Variants of a minibinder against a rhodanese-related sulfurtransferase

The target is a rhodanese-related sulfurtransferase from an unclassified Bradyrhizobium.

Target sequence: MPPVRSMTGRGPPTDEMPMRDQCEPLKALQEWYASQCDGRWEHHHGIKIGTLDNPGWTLQVDLSATGLAERPFREVKVQGDDDGDWCHCRVRGKIFEAFCGPGHLGDVISIFLAWAIAAAREVQH

Starting binder sequence: NKKEEIEMLRMRIMALQTLIEITEQQIDQANQQGDRERQDFLNNKLIELAQELAATTIAYRMKRAKQ

The predicted pose of the binder on its target:
Amino acid sequence: MPPVRSMTGRGPPTDEMPMRDQCEPLKALQEWYASQCDGRWEHHHGIKIGTLDNPGWTLQVDLSATGLAERPFREVKVQGDDDGDWCHCRVRGKIFEAFCGPGHLGDVISIFLAWAIAAAREVQH
Amino acid sequence: NKKEEIEMLRMRIMALQTLIEITEQQIDQANQQGDRERQDFLNNKLIELAQELAATTIAYRMKRAKQ
Repeated sequence: MPPVRSMTGRGPPTDEMPMRDQCEPLKALQEWYASQCDGRWEHHHGIKIGTLDNPGWTLQVDLSATGLAERPFREVKVQGDDDGDWCHCRVRGKIFEAFCGPGHLGDVISIFLAWAIAAAREVQH
Repeated sequence: NKKEEIEMLRMRIMALQTLIEITEQQIDQANQQGDRERQDFLNNKLIELAQELAATTIAYRMKRAKQ
């Protein structure tokens, strides 16, 4: 069966966990970044990661000249019970912007990649 | 009840995973048939499902970590 890069995993669902959390978000982001590098994009665009004094993280991905530049993104807000358990992701202009609590940088990276992978499945031409 | 909320999130994740798999199969079928209008519709649906799955999975982990 040809592999499909699905967010759902490949095996039958289990009672233990809806999806195994084995994917390292940083490695996956590095792979996405490398896939955008064509000798031109990386000289003018990129990814920025920073911190908030709130506290938390920011992630910005410049979508210009990528296949994602015109793809829809529905704003994502996830809030847990603790003050540090939150994620907020949106696209503004051609920038994917994410903000999150101190423990959730991997989560906002995962939100971006889930969208990017699904949006990349569109038929060429 | 927190246990019920966690189980509801688990069930929603499983349903979303199934819907994504079905939608991917439908995209493959539309591609084989050259049905561009259906492909566009299904691709947009897939994008929304993928975003819902990611957000729901994070919410589930946040709730479960408190237990």

All structures and binding effects described here are computed, not measured.

The first design introduces E48G/L53I into the starting binder, the initial template (the best design so far). In binder helix 2, Glu48 forms a salt bridge with target Arg74, and Leu53 grazes target Thr8. The prediction is essentially no change in binding, and the template stays. Neither new residue holds a steady contact, while binder Glu24 gains a salt bridge with target Arg121. The Arg74 bridge may be dispensable, or its loss may be offset.

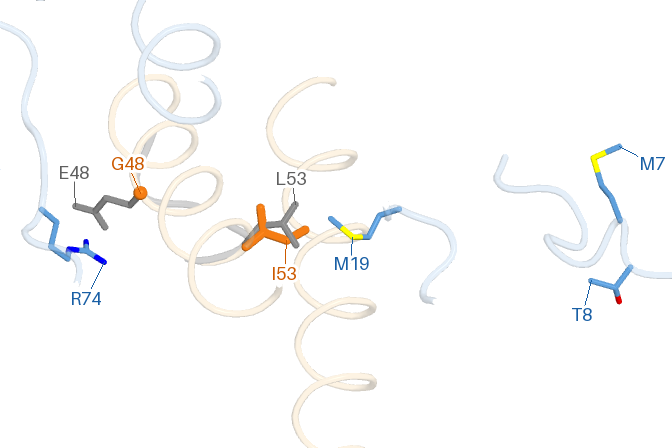
L53I and E48G near target Met7, Thr8 and Arg74, with old side chains gray, new ones orange and target residues blue. Dashes in these pictures mark polar contacts in a single prediction; the discussion ignores those that don't recur across predictions.

A59L enlarges a helix 2 alanine that only just reaches target Val78. Binding is predicted to improve, and this design becomes the template. Leu59 packs against Val78, probably because the longer side chain covers more of this hydrophobic strand residue.

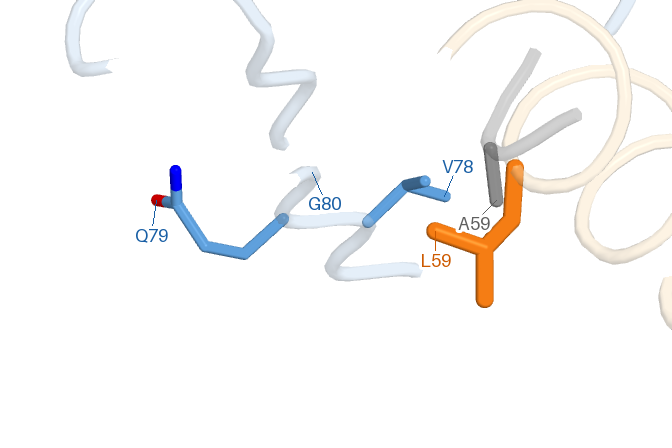
A59L beside target Val78, Gln79 and Gly80.

E21G/N43V replaces Glu21 in helix 1, which has no stable target contact, and Asn43 in helix 2, which rests on target Glu122. In short, much better binding is expected, and both mutations are carried forward. Gly21 lies near target Arg10, and Val43 lightly touches target Arg71, Ala118, Ala119 and Arg121. Binder Glu24 and Leu46 gain packing on target Arg121 and Ala118, respectively, and binder Gln39 hydrogen-bonds to the Glu122 backbone. A compact nonpolar residue may let the helices settle closer, although neither mutation is tested alone.

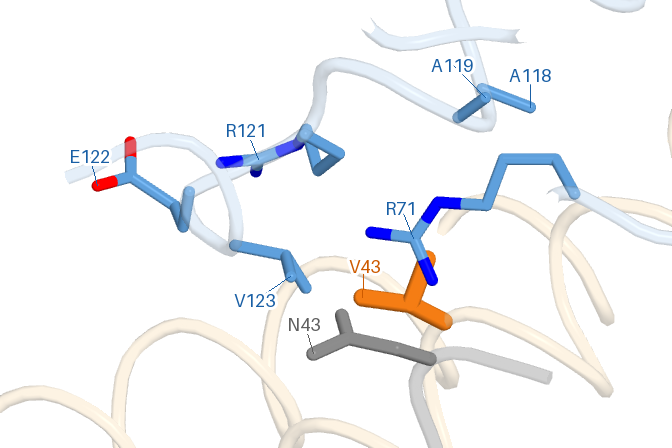
N43V among target Arg71, Ala118, Ala119, Arg121 and Glu122.

I13G/L46V shortens Ile13, which lacks a steady target partner, and Leu46, which packs against target Met7, Ala118 and Arg121. Predicted affinity goes down. Gly13 stays out of contact, Val46 only brushes Ala118, and binder Glu24 loses its packing on Arg121. Valine seems too short for this site, and glycine may also loosen helix 1.

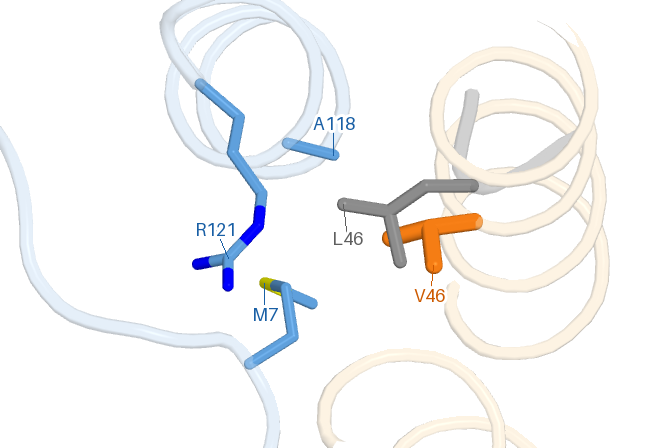
L46V with target Met7, Ala118 and Arg121.

A50I/R64E alters Ala50, which sits against target Met7, and Arg64, which packs on target Asp15 and hydrogen-bonds to its backbone. According to the prediction, the pair makes the binder worse at holding the target. Ile50 reaches target Ala114 and Ala118, but binder Glu24, Leu46 and Ala54 lose packing contacts, and Glu64 has no steady partner. Isoleucine may prop the surfaces apart, while glutamate is a poor match for acidic Asp15.

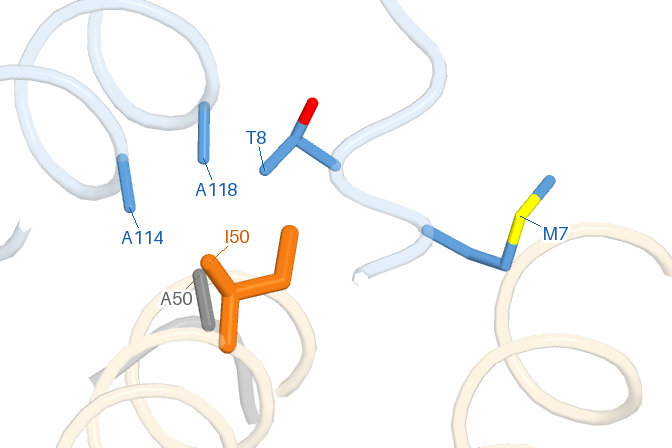
A50I near target Met7, Thr8, Ala114 and Ala118.

N31K/E48G changes Asn31, in marginal contact with target Glu122, and Glu48, the partner of target Arg74. The computed effect on binding, judged against the template, is a reduction. Lys31 still only skims Glu122, and the Arg74 bridge disappears. Binder Ile27 also loses its packing on target Arg121, and binder Gln39 its bond to Glu122. Since E48G is tolerated in the first design, lysine is the likelier cause, though the backgrounds differ.

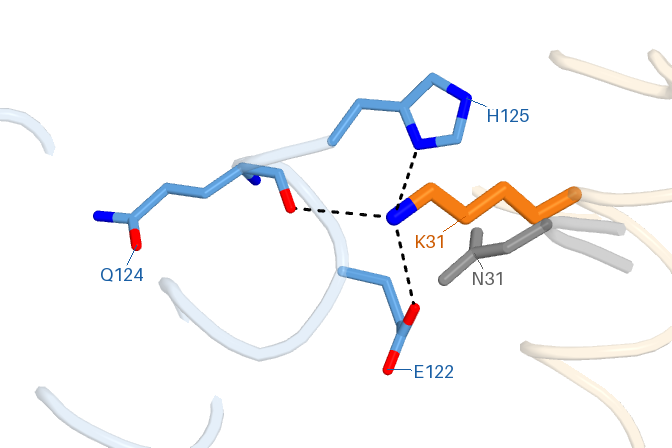
N31K beside target Glu122, Gln124 and His125.

A15L/K66S replaces Ala15, which has no lasting target contact, and Lys66, which forms salt bridges with target Asp82 and Asp85. The predicted result is a better binder, which becomes the template. Leu15 remains off the interface, Ser66 lightly touches target Asp81 and Asp82, and binder Gln39 loses its bond to target Glu122. The contacts do not explain the gain.

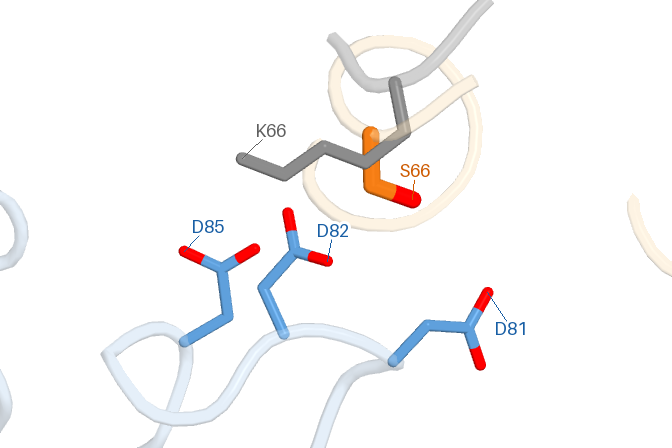
K66S with target Asp81, Asp82 and Asp85.

E48K/I58T reverses the charge paired with target Arg74 and replaces Ile58, which packs on Asp107 and Ile111 of a target helix. Modelled binding deteriorates. Lys48 lies against Arg74 without a salt bridge, and Thr58 contacts target Val78 and Asp107 but not Ile111. Both the adjacent positive charges and the reduced hydrophobic contact could contribute.

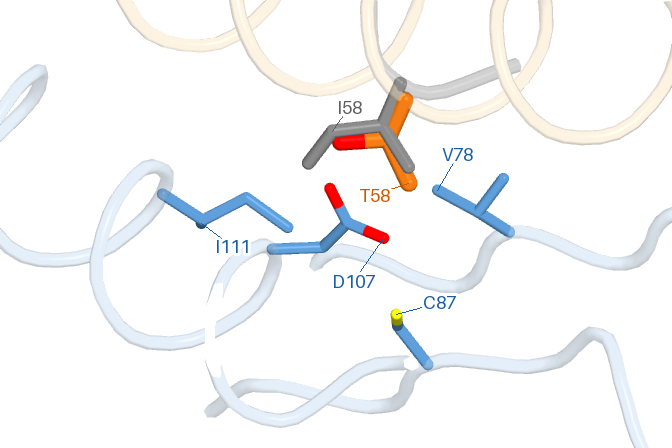
I58T among target Val78, Cys87, Asp107 and Ile111.

V43W/Y60R changes Val43, loosely set against target Arg71, Ala118, Ala119 and Arg121, and Tyr60, which rests on target Pro13. In brief, binding is expected to be worse. Trp43 packs on target Arg121, Glu122 and His125, while Arg60 finds no steady partner. The binder shifts, its Glu24, Ile27 and Leu46 lose packing, and its Glu5 and Asp40 approach acidic target residues. The bulky indole may be what displaces it.

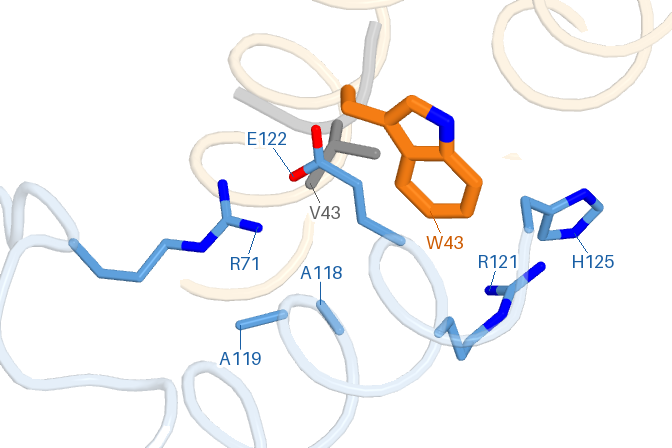
V43W near target Ala118, Ala119, Arg121, Glu122 and His125.

N44S/L59F replaces Asn44, which grazes target Arg71 and Pro72, and Leu59, which covers target Val78. Predicted affinity drops sharply. Ser44 has no stable contact, whereas Phe59 packs on target Val78 and Gln79. The ring may fit the strand less well than leucine, or Asn44 may matter, but the contacts do not account for so large a loss.

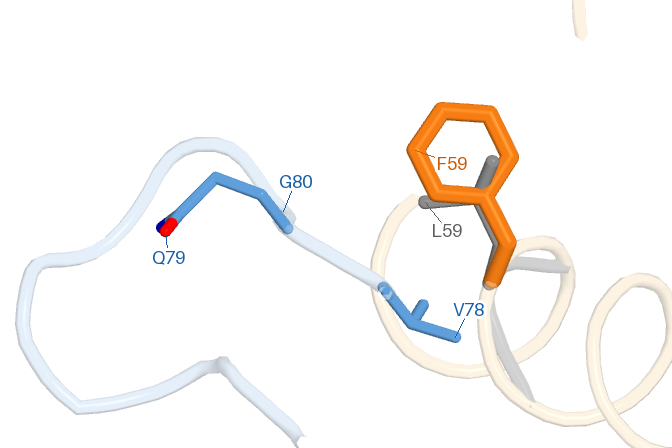
L59F beside target Val78, Gln79 and Gly80.

Q17F/E48K changes Gln17, which hydrogen-bonds to the backbone of target Arg10 and Gly11, and Glu48, which pairs with target Arg74. The prediction is that the binder holds the target less well. Phe17 lies on target Pro12 and Pro13, and Lys48 keeps only packing with Arg74. The new nonpolar contact apparently fails to repay the lost hydrogen bonds and charge pairing.

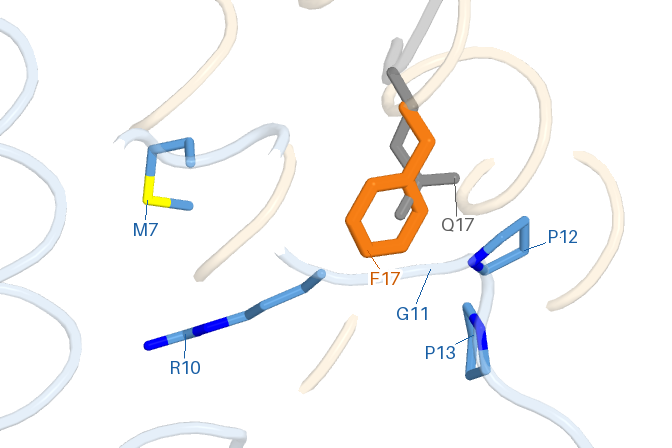
Q17F with target Arg10, Gly11, Pro12 and Pro13.

V43S/Q51W alters Val43, which lightly meets the target around Ala118, and Gln51, which packs on target Phe73 and Arg74 and hydrogen-bonds to the Arg74 backbone. Relative to the template, the computed effect is a large reduction in binding. The binder cannot be placed reliably, so its new contacts are unknown. Tryptophan may crowd the target loop and forfeit the backbone bond, while serine removes nonpolar surface.

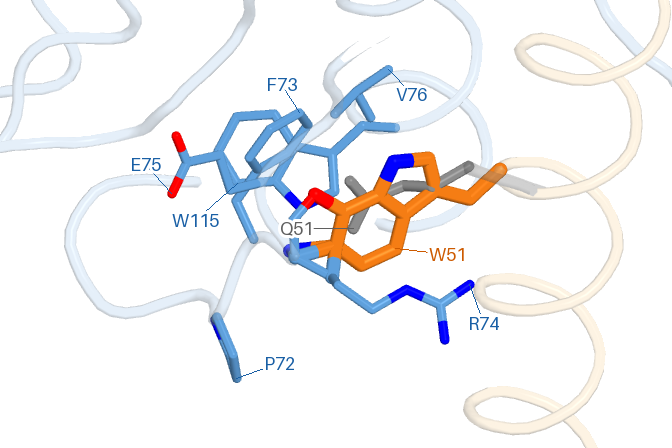
Q51W near target Phe73, Arg74, Val76 and Trp115.

Q39A/F41K replaces Gln39, which skims target Glu122 and Val123, and Phe41, which makes no steady target contact. The prediction is a better binder, and both mutations enter the template. Ala39 packs on Val123, while Lys41 stays off the interface. Binder Asp40 gains a salt bridge and binder Asn44 a hydrogen bond with target Arg71, and binder Val43 packs on target Arg121. Alanine may allow a closer approach, and lysine may suit an exposed position, but their effects are not separated.

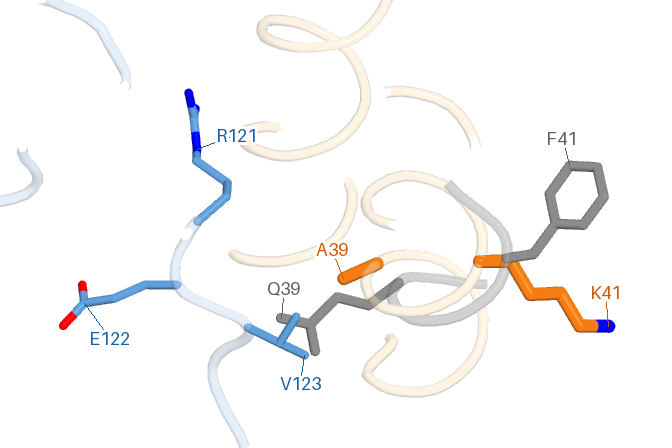
Q39A and F41K with target Arg121, Glu122 and Val123.

A39Q/V43T changes Ala39 and Val43, now packed on target Val123 and Arg121, respectively. Binding of the target is predicted to weaken. Gln39 retains Val123, but Thr43 only brushes target Arg71 and Ala118, and binder Asn31 and Arg36 lose contacts with the target's C-terminal tail. Threonine resembles valine in shape, so its hydroxyl may be unwelcome here, although the restored glutamine could also be responsible.

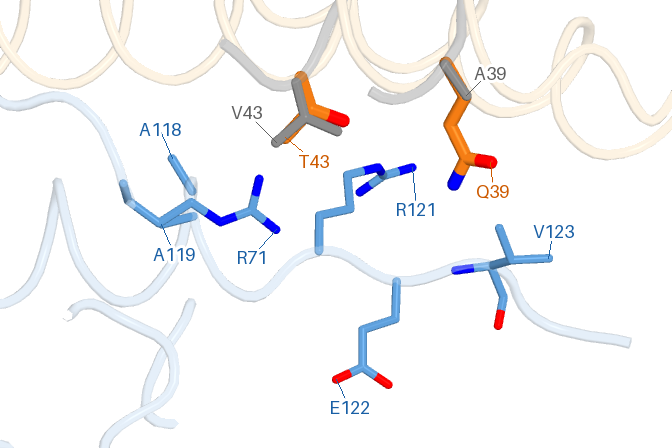
V43T and A39Q near target Arg71, Ala118, Arg121 and Val123.

I58R/Y60W replaces Ile58, seated on target Asp107 and Ile111, and Tyr60, which has no steady contact in this template. In short, far worse binding is expected. No trustworthy model of the complex emerges. Despite the nearby Asp107, a long charged arginine probably fits poorly into this largely hydrophobic site, and tryptophan may add to the cost.

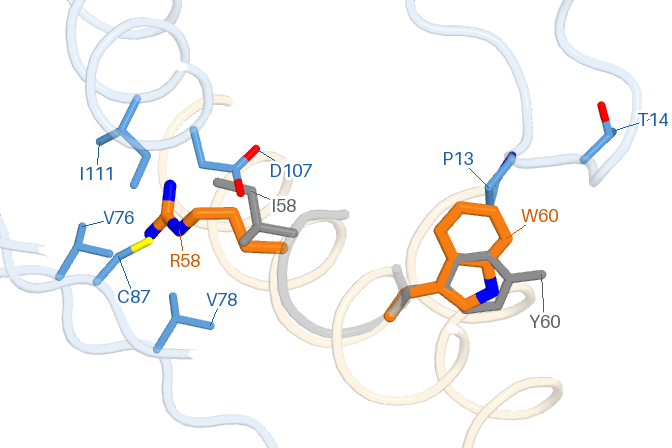
I58R and Y60W laid onto the template's pose, with target Pro13, Val78, Asp107 and Ile111.

A50G removes a methyl group that lightly touches target Ala114 and Ala118. Computed affinity falls. Gly50 keeps only a faint contact with Ala114, and binder Asn31, Asn44 and Ser66 lose hydrogen bonds to the target. This single mutation suggests that alanine fills a narrow gap, keeps helix 2 firmer than glycine does, or both.

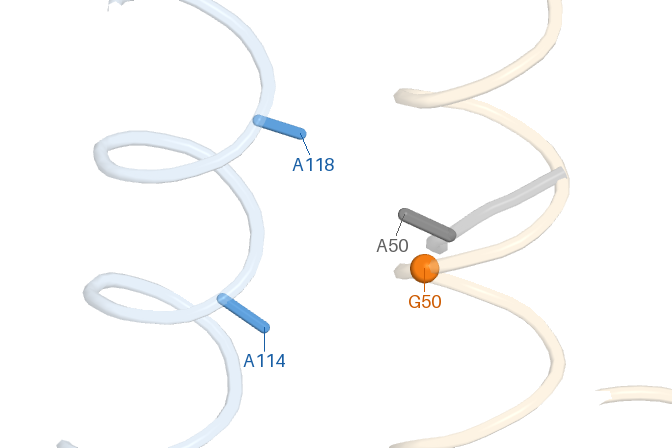
A50G facing target Ala114 and Ala118.

N31E/N44R changes two asparagines. Asn31 hydrogen-bonds to the backbone of target Glu122 and Gln124, while Asn44 bonds to target Arg71 and rests on target Pro72. According to the prediction, the binder's hold on the target worsens. Glu31 forms a salt bridge with target Arg121, binder Glu24 loses its contacts with that arginine, and Arg44 has no stable partner. The glutamates may compete for Arg121, and Arg71 may repel Arg44.

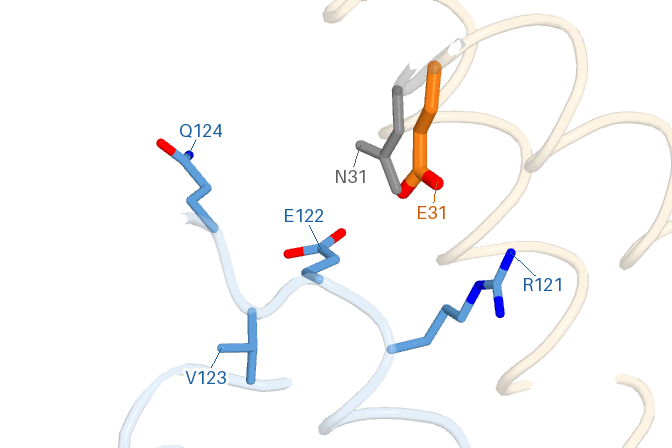
N31E with target Arg121, Glu122, Val123 and Gln124.

I58N/Y60V replaces Ile58, which contacts target Asp107 and Ile111, together with the unengaged Tyr60. The predicted effect against the template is a large loss of binding. The binder's placement is too uncertain to assign contacts. A polar amide probably cannot replace isoleucine's hydrophobic packing, in line with the threonine and arginine designs, though each carries a second mutation.

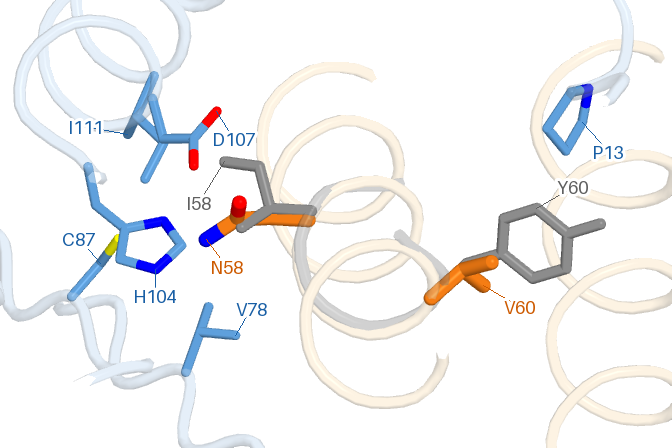
I58N and Y60V laid onto the template's pose, with target Pro13, Val78, His104, Asp107 and Ile111.

The best design overall is the template formed by Q39A/F41K, which carries A15L/E21G/Q39A/F41K/N43V/A59L/K66S. It is predicted to bind far better than the starting binder, with a confidently modelled interface.

Final binder sequence: NKKEEIEMLRMRIMLLQTLIGITEQQIDQANQQGDRERADKLVNKLIELAQELAATTILYRMKRASQ

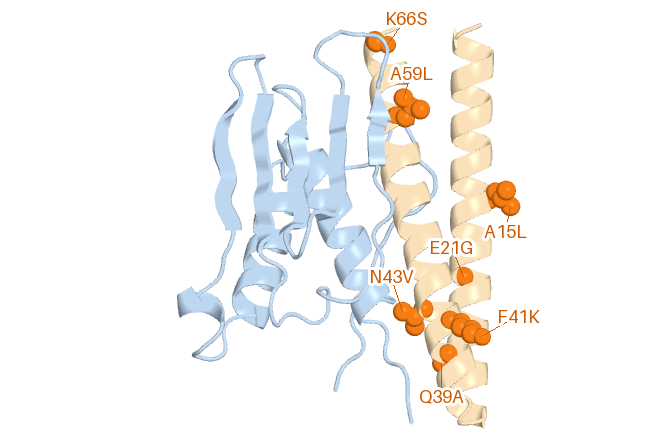
The whole final complex, with the target pale blue, the binder pale orange and side chains that differ from the start as orange spheres.

The predictions favor a closely fitted nonpolar face along binder helix 2. Ala39, Val43, Leu46 and Ile47 cover the target from Trp115 to Val123. Binder Ala54 and Ile58 meet target Ile111, and binder Leu59 and Met62 meet target Val78. Single mutations support leucine over alanine at position 59 and alanine over glycine at 50; the other preferences rest on paired mutations or modelled contacts alone.

Around this face, the models favor amides at binder positions 17, 31 and 51 for bonding to the target backbone, and at 44 for target Arg71. Acidic binder residues at 24 and 28 complement target Arg121, as one at 40 does Arg71, while basic residues at 2, 63 and 64 pair with target Asp81 or Asp15. The predictions disfavor designs with polar or charged residues at binder position 58, bulky or polar ones at 43, a shorter side chain at 46, a larger one at 50, aromatic rings at 17, 51 or 59, charge at 31, or positive charge at 44 or 48 beside the target's arginines.